# Designing a Minibinder for a MoaD-Related Domain

The target is a bacterial molybdopterin cofactor biosynthesis MoaD-related C-terminal domain-containing protein.

Target sequence: MIETITRELRGLPEWVLREYFTKLGGLPQPDGSYAGDGWQARLIQQPDLKRGGMTFCVYRLEFSGEQDVLRVVWPQFELKILRPGG

Starting minibinder: MGELVRYVYDGVKEVSPKAADMMRKLYDDWDEKDEEELVRLFLNYNWRKGNRRIVELITRKWYEFYENQ

Every structure and every effect on binding described here was computed by a prediction model; none was measured, so treat each as a reasonable guess.

## L43H

The first candidate changed one residue in the binder's third helix. In the starting design, the nonpolar side chain of L43 packed against P84 in a target loop. The mutation L43H put a smaller-reaching, more polar ring there.

The candidate was predicted to bind far more weakly, and the starting design remained the running best. The model could not place the variant reliably on the target, so there were no new contacts to read. A likely reason is that histidine's polarity suited the nonpolar surface of P84 less well than leucine did.

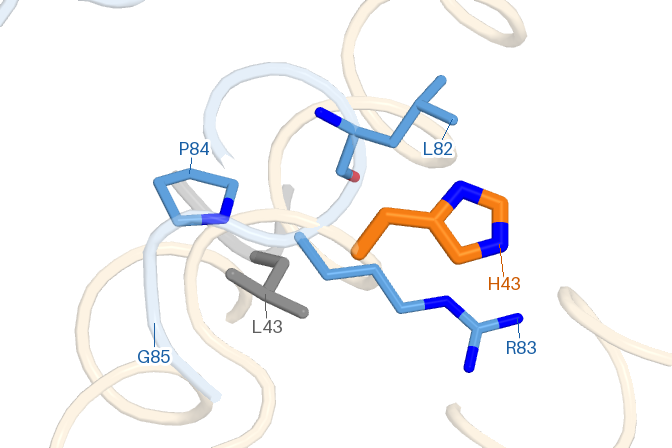
L43H on the binder, laid onto the earlier design's pose, near target residues L82, R83, P84 and G85; the old side chain is gray, the new one orange and the target's residues blue. These views use one predicted model apiece and draw its polar contacts as dashes; the text follows the consensus of the predictions, so the two can differ.

## L26M + E32R + V55Y

This candidate spread three mutations over the binder. L26, in the second helix, packed on target residues R51 and F56. E32, in the loop that follows, formed a salt bridge with the target's R10. V55, in the fourth helix, made only a slight contact with the target's G85.

Together the mutations were expected to reduce affinity by a large margin, so the starting design was kept. Again the model gave no dependable placement. E32R set a positive charge near the positively charged R10, which may have contributed, but the three changes were never separated.

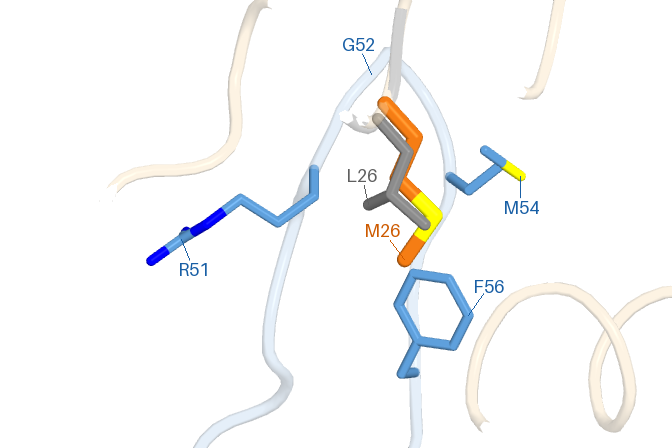
L26M on the binder, with target residues R51, G52, M54 and F56.

## R40L

R40 sat in the binder's third helix and only grazed I81 and L82, two nonpolar residues in a target helix. The mutation R40L exchanged a long, charged side chain for a compact, nonpolar one.

This candidate was predicted to bind far more tightly than the starting design. R40L was carried forward, making this the running best. L40 packed on the target's L82, R83 and P84. Elsewhere, the binder's E37 gained a salt bridge with R10, F42 packed on M54, and W47 reached W15, while D31 lost its salt bridge with R51. The likely reason is that a nonpolar side chain suited L82 and P84 better than a charged one.

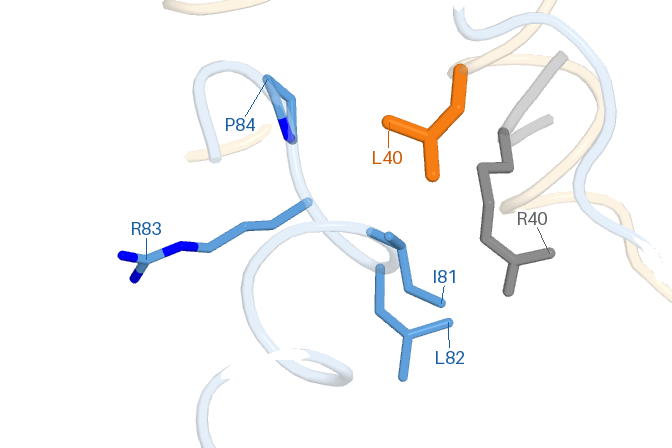
R40L on the binder, with target residues I81, L82, R83 and P84.

## L26I + D29S + E37D

Three binder positions changed at once. L26 packed on the target's R51, M54 and F56. D29, also in the second helix, packed on R51 and G52, and its side chain hydrogen-bonded to the backbone of G52. E37, at the third helix, held the salt bridge with R10.

The combination was predicted to bind far more weakly, and the R40L design stayed the running best. No trustworthy pose emerged. Aspartate keeps glutamate's charge but is shorter, so E37D may have struggled to reach R10; with three changes made together, that remains only a possibility.

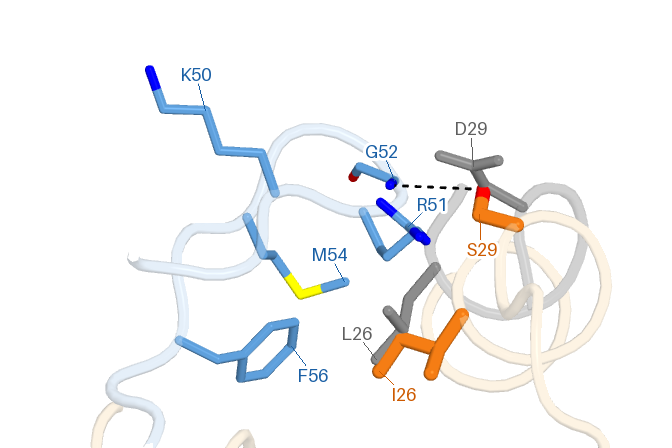
L26I and D29S on the binder, with target residues K50, R51, G52, M54 and F56.

## T59S

T59, in the binder's fourth helix, packed on the target's P84. The mutation T59S kept the hydroxyl group and removed a methyl group, one of the smallest trims available.

Affinity was expected to drop sharply, and the running best did not change. S59 had no lasting contact with the target. L40 let go of L82 and R83, and W47 moved from W15 to P84 and G85, while D31 regained its salt bridge with R51. Serine's smaller size may account for the lost contact at P84, but so slight a trim does not readily explain so large a predicted effect.

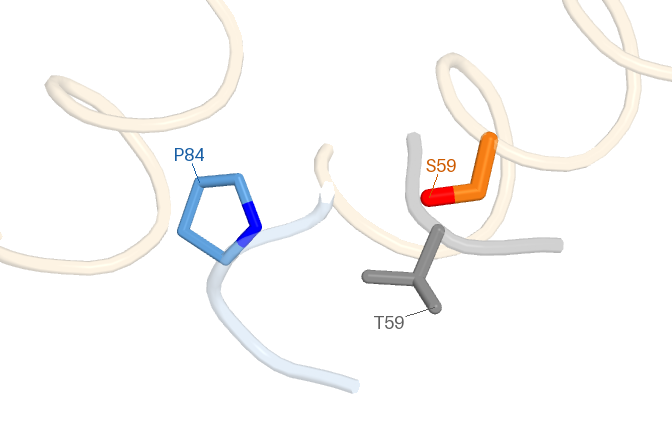
T59S on the binder, with target residue P84.

## F42L + N44F + Y45M

Here three neighbors in the binder's third helix were replaced. F42 packed on the target's M54, N44 packed on G11 and L12 in a target loop, and Y45 packed on M54 and F56.

The model expected a large loss of affinity, leaving the R40L design in place. It offered no pose firm enough to interpret. F42L and Y45M both removed aromatic rings from the area around M54, a plausible cost, though N44F also brought in a much bulkier side chain and the three effects cannot be told apart.

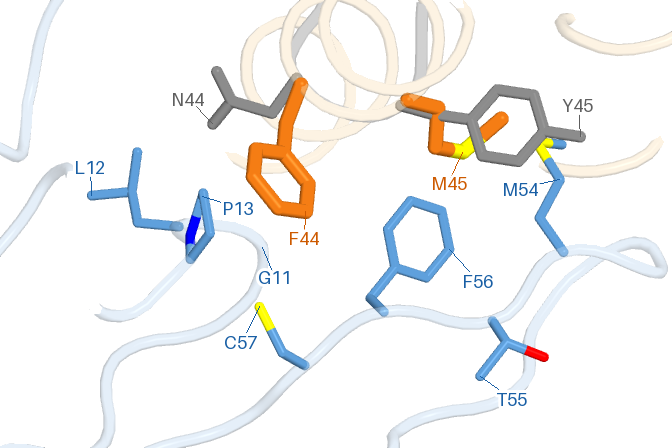
N44F and Y45M on the binder, laid onto the earlier design's pose, with target residues G11, L12, P13, M54, T55, F56 and C57.

## D29H

D29 was now changed alone. In the running best it packed on the target's R51 and G52, with its side chain hydrogen-bonded to the backbone of G52. D29H replaced an acidic side chain with a ring that is mostly uncharged near neutral pH.

The candidate was predicted to bind about as tightly as the running best, which was retained. H29 still packed on G52 but no longer on R51, the hydrogen bond was gone, and K25 also lost its contact with G52. Those losses would suggest weaker binding, so the contacts do not explain the unchanged prediction.

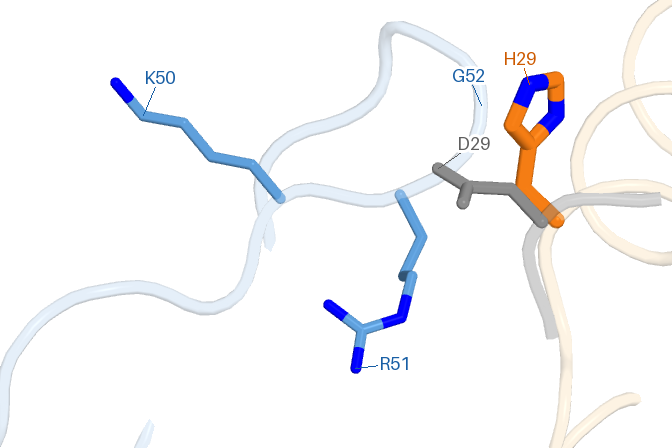
D29H on the binder, with target residues K50, R51 and G52.

## Y63M

Y63, in the binder's fourth helix, packed on the target's P84 and used its side chain to hydrogen-bond to that residue's backbone. Y63M exchanged the tyrosine for a flexible, nonpolar side chain with no hydroxyl group.

It was predicted to bind far more weakly, so Y63 stayed. M63 kept no stable contact with the target. L40 lost L82 and R83, and N44 lost G11, while W47 gained G85 and D31 gained its salt bridge with R51. Methionine cannot replace the tyrosine hydroxyl's hydrogen bond, which probably mattered here.

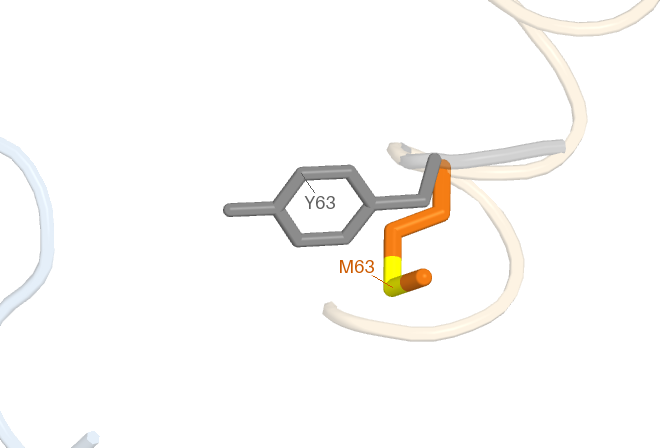
Y63M on the binder, with the old binder laid onto the new pose; no target residue is close enough to be drawn.

## E37R

E37 made a salt bridge with the target's R10. The mutation E37R reversed the charge at that position.

Affinity was expected to fall by a wide margin, and the running best stood. R37 now lay close to R10, positive beside positive. D31 gained a salt bridge with R51, W47 packed on L12 and Y63 on R83, but L40 lost R83, W47 lost W15 and T59 lost P84. Repulsion between like charges is the likely reason.

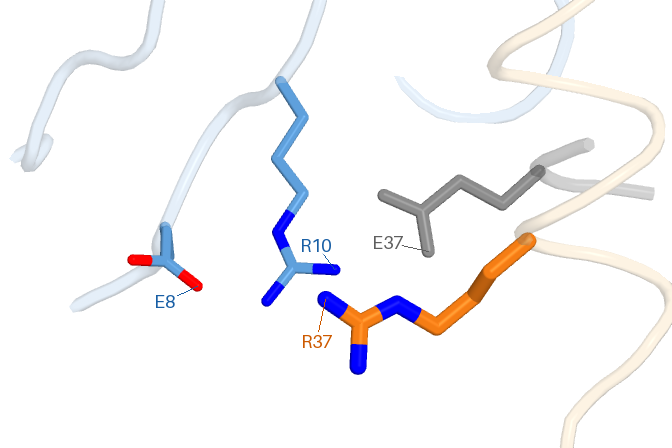
E37R on the binder, with target residues E8 and R10.

## L43M

This candidate returned to position 43, where the running best still had leucine packed on the target's P84. L43M kept the side chain nonpolar and similar in size, but made it more flexible.

The model predicted essentially no change in affinity, and the running best was left as it was. M43 packed on P84 just as L43 had. That fits a simple reading: both side chains offer a nonpolar surface to the proline.

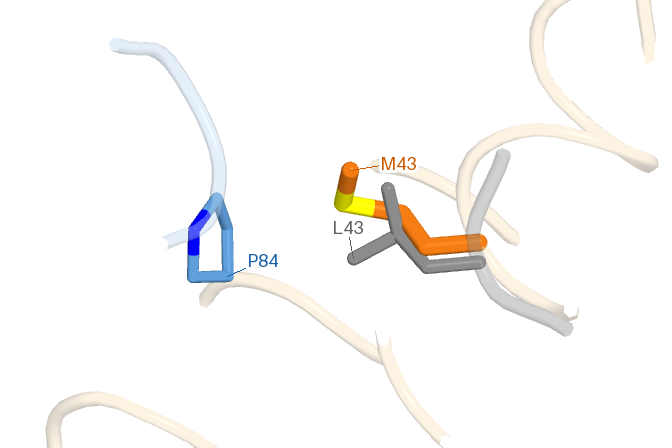
L43M on the binder, with target residue P84.

## E37K

Position 37 was tested again, this time with lysine in place of the glutamate that paired with the target's R10. Like E37R, this mutation swapped a negative charge for a positive one.

The candidate was predicted to bind far more weakly and was not carried forward. K37 settled into no steady contact with the target. D31 gained its salt bridge with R51, but L40 lost R83, T59 lost P84, and Y63 lost its hydrogen bond to the backbone of P84. Lysine cannot form a salt bridge with the positively charged R10, which likely explains at least part of the loss.

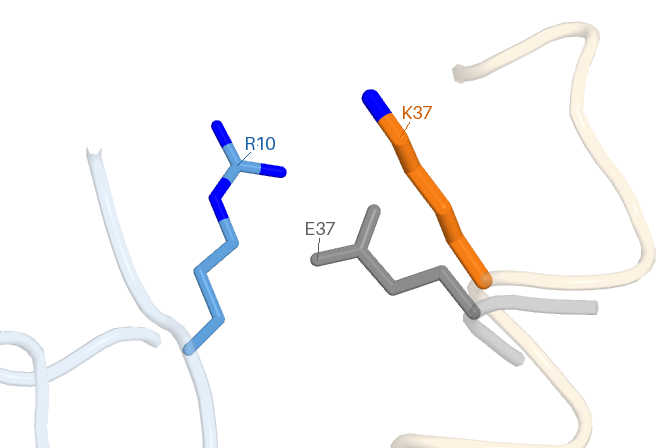
E37K on the binder, with target residue R10.

## W30R + E37P + L41M

W30, in the loop after the binder's second helix, lightly touched the target's R10. E37 held its salt bridge with R10, and L41, in the third helix, packed on R10 and F56. All three were changed together.

Predicted affinity was much the same as before, and the running best was kept. R30 only brushed R51, P37 had no lasting contact, and M41 still packed on R10 and F56. D31 now made salt bridges with both R10 and R51, and the backbone of D29 hydrogen-bonded to R51, though D29 lost its packing on G52 and N44 lost G11. The acidic D31 may have made up for the charge lost at position 37.

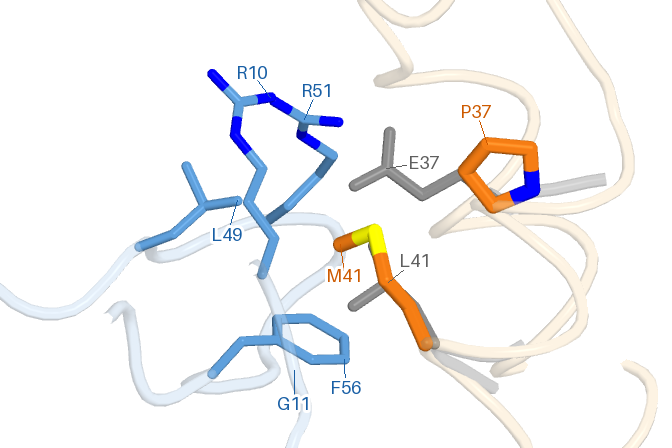
L41M and E37P on the binder, with target residues R10, G11, L49, R51 and F56.

## D29N + N44Q + R48E

D29 packed on the target's R51 and G52 and hydrogen-bonded through its side chain to the backbone of G52. N44 packed on G11 and L12. R48, in the third helix, used its side chain to hydrogen-bond to the backbone of T55.

The trio was expected to reduce affinity greatly, so none of it was adopted. N29 packed only on G52, Q44 packed on G11, L12 and P13, and E48 packed on P13 without the bond to T55. K25 lost G52, Y45 lost F56 and Y63 lost its packing on P84, while D31 gained a salt bridge with R51. The lost hydrogen bonds at positions 29 and 48 may have contributed, but no single mutation can be blamed.

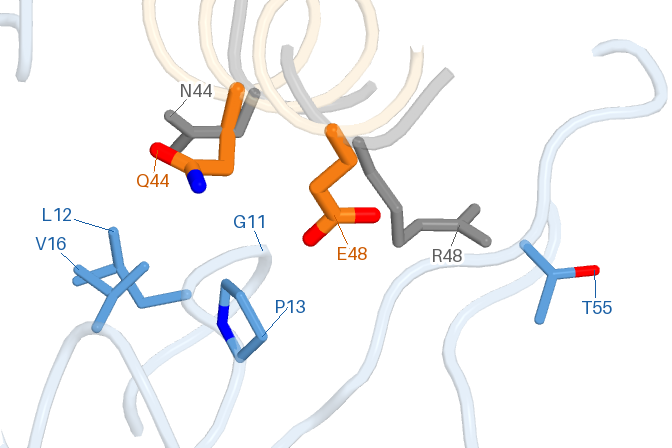
N44Q and R48E on the binder, with target residues G11, L12, P13, V16 and T55.

## W30Q + Y45M + T59V

In the running best, W30 lightly touched the target's R10, Y45 packed on M54 and F56, and T59 packed on P84. This candidate altered all three.

It was predicted to bind far more weakly, and the running best held. The model did not settle on a reliable pose. Y45M again removed an aromatic ring from beside M54 and F56, a possible cause that the accompanying mutations leave unproven.

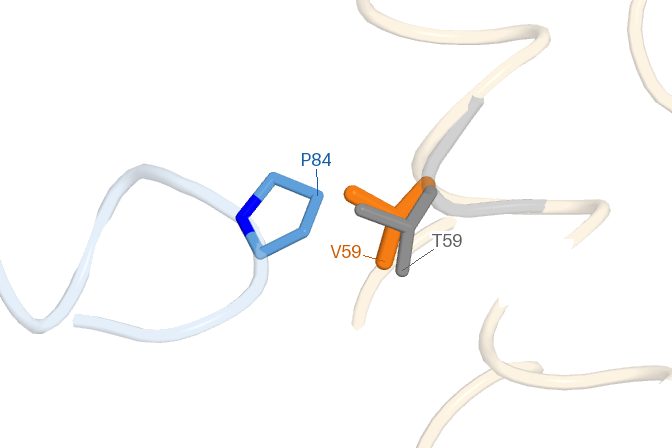
T59V on the binder, laid onto the earlier design's pose, with target residue P84.

## L40I + Y45V + W47I

Three residues of the binder's third helix were replaced with branched, nonpolar ones. L40 packed on the target's L82, R83 and P84, Y45 on M54 and F56, and W47 on W15 and V16.

The model expected much weaker binding, so the running best remained. I40 kept only P84, V45 still packed on M54 and F56, and I47 had no steady contact. K25 lost G52, F42 lost M54 and T59 lost P84; D31 gained a salt bridge with R51, and the side chain of N44 hydrogen-bonded to the backbone of G11. Isoleucine is much smaller than tryptophan, which may explain the lost contact at position 47, but not the whole result.

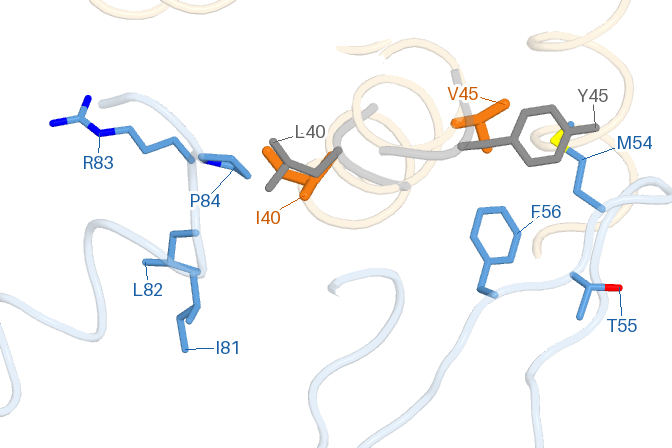
L40I and Y45V on the binder, with target residues M54, T55, F56, I81, L82, R83 and P84.

## L43E

L43 still packed on the target's P84 in the running best. L43E placed a negative charge at that position.

This mutation was expected to reduce affinity severely, and L43 was retained. The pose was too uncertain to show what E43 touched. A charged side chain is a poor match for nonpolar P84, the likeliest reason for the drop.

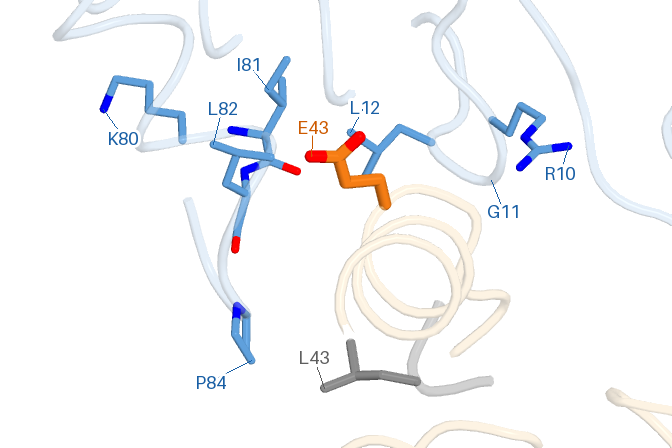
L43E on the binder, laid onto the earlier design's pose, with target residues R10, G11, L12, K80, I81, L82 and P84.

## E37F

The salt bridge between the binder's E37 and the target's R10 was tested once more. E37F replaced the acid with a large, uncharged aromatic ring.

The candidate was predicted to bind far more weakly, and the running best kept its glutamate. No pose could be relied on. Phenylalanine has no negative charge to pair with R10, which probably counted against it.

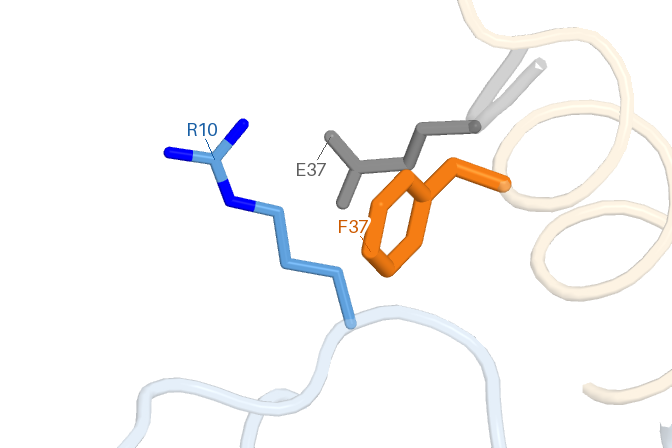
E37F on the binder, with target residue R10.

## L43Y + R52E + T59S

L43 packed on the target's P84, as did T59. R52, in the binder's fourth helix, had no steady contact with the target. This candidate changed all three, bringing back T59S in new company.

It was predicted to bind more tightly, a clear gain though not on the scale of R40L. All three mutations were carried forward with R40L, giving a new running best. Y43 packed on P84 and G85, and its side chain hydrogen-bonded to the backbone of G85. E52 still had no steady contact, and S59 only skimmed P84. D31 gained a salt bridge with R51, and N44 lost G11. Tyrosine's larger ring and hydroxyl group may have helped, but L43Y was not tested alone.

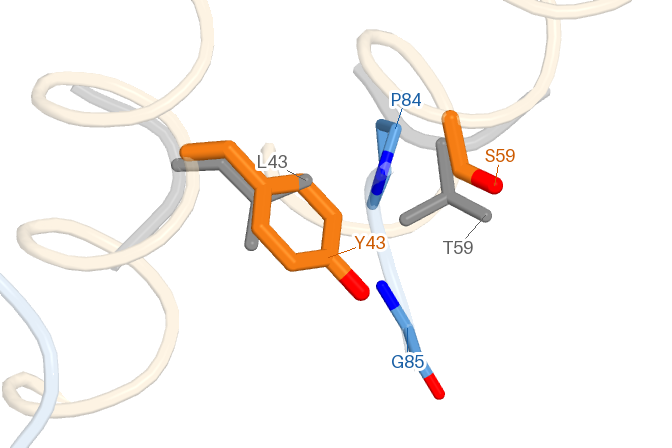
L43Y and T59S on the binder, with target residues P84 and G85.

## L26I + D29R + L41I

L26 packed on the target's R51 and F56, and L41 on R10 and F56. D29 packed on R51 and G52, with its side chain hydrogen-bonded to the backbone of G52. All three were mutated in the new running best.

The result was a prediction of far weaker binding, and the mutations were dropped. The model again gave no dependable pose. D29R put a positive charge near R51, a likely source of repulsion, although the two isoleucines may also have played a part.

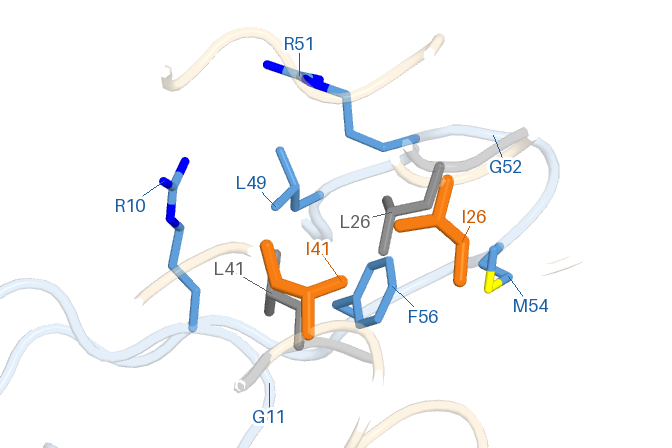
L41I and L26I on the binder, laid onto the earlier design's pose, with target residues R10, G11, L49, R51, G52, M54 and F56.

## The Overall Best Design

The overall best was the candidate carrying R40L + L43Y + R52E + T59S, predicted to bind far more tightly than the starting design.

Final minibinder: MGELVRYVYDGVKEVSPKAADMMRKLYDDWDEKDEEELVLLFYNYNWRKGNERIVELISRKWYEFYENQ

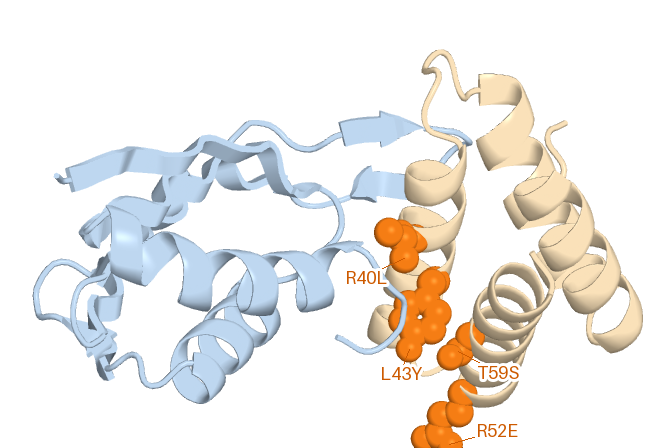
The whole final complex, with the target in pale blue, the binder in pale orange and the side chains that differ from the start as orange spheres.

## What This Target Wants from a Binder

The predictions favor a nonpolar side chain at binder position 40, facing the target's L82 and P84. Leucine in place of arginine gave the largest gain, and did so alone. Isoleucine appeared only in a losing combination, so its own effect is unknown.

At position 43, beside P84, they favor side chains that can pack on proline. Leucine and methionine were predicted to be equivalent, while histidine and glutamate each fared far worse alone. Tyrosine is promising because it also reached G85, but its gain came with two other mutations.

The target's R10 and R51 favor acidic partners. E37 is the best supported: arginine, lysine and phenylalanine there were each predicted to be far worse alone. Proline was tolerated in one combination, in which D31 paired with R10, so the charge may sometimes be supplied from nearby. D31's salt bridge with R51 is no guarantee, since it also appeared in several much weaker candidates. Position 29 is less clear: histidine alone changed little, while asparagine, serine and arginine failed only in company.

Y63 deserves protection, because methionine alone was predicted to be far worse. Keeping Y45 near M54 and F56 is also the cautious choice, as is keeping W47 near V16, though their replacements were tested only in combinations. The same caution applies to L26, which packs on R51 and F56. At L41, methionine was tolerated in one combination and isoleucine failed in another.

Position 59 shows how much context can matter. T59S was predicted to be harmful alone, yet it belongs to the best design. The predictions therefore favor judging it alongside its partners, and avoiding positive charge near R10 and charged side chains against P84.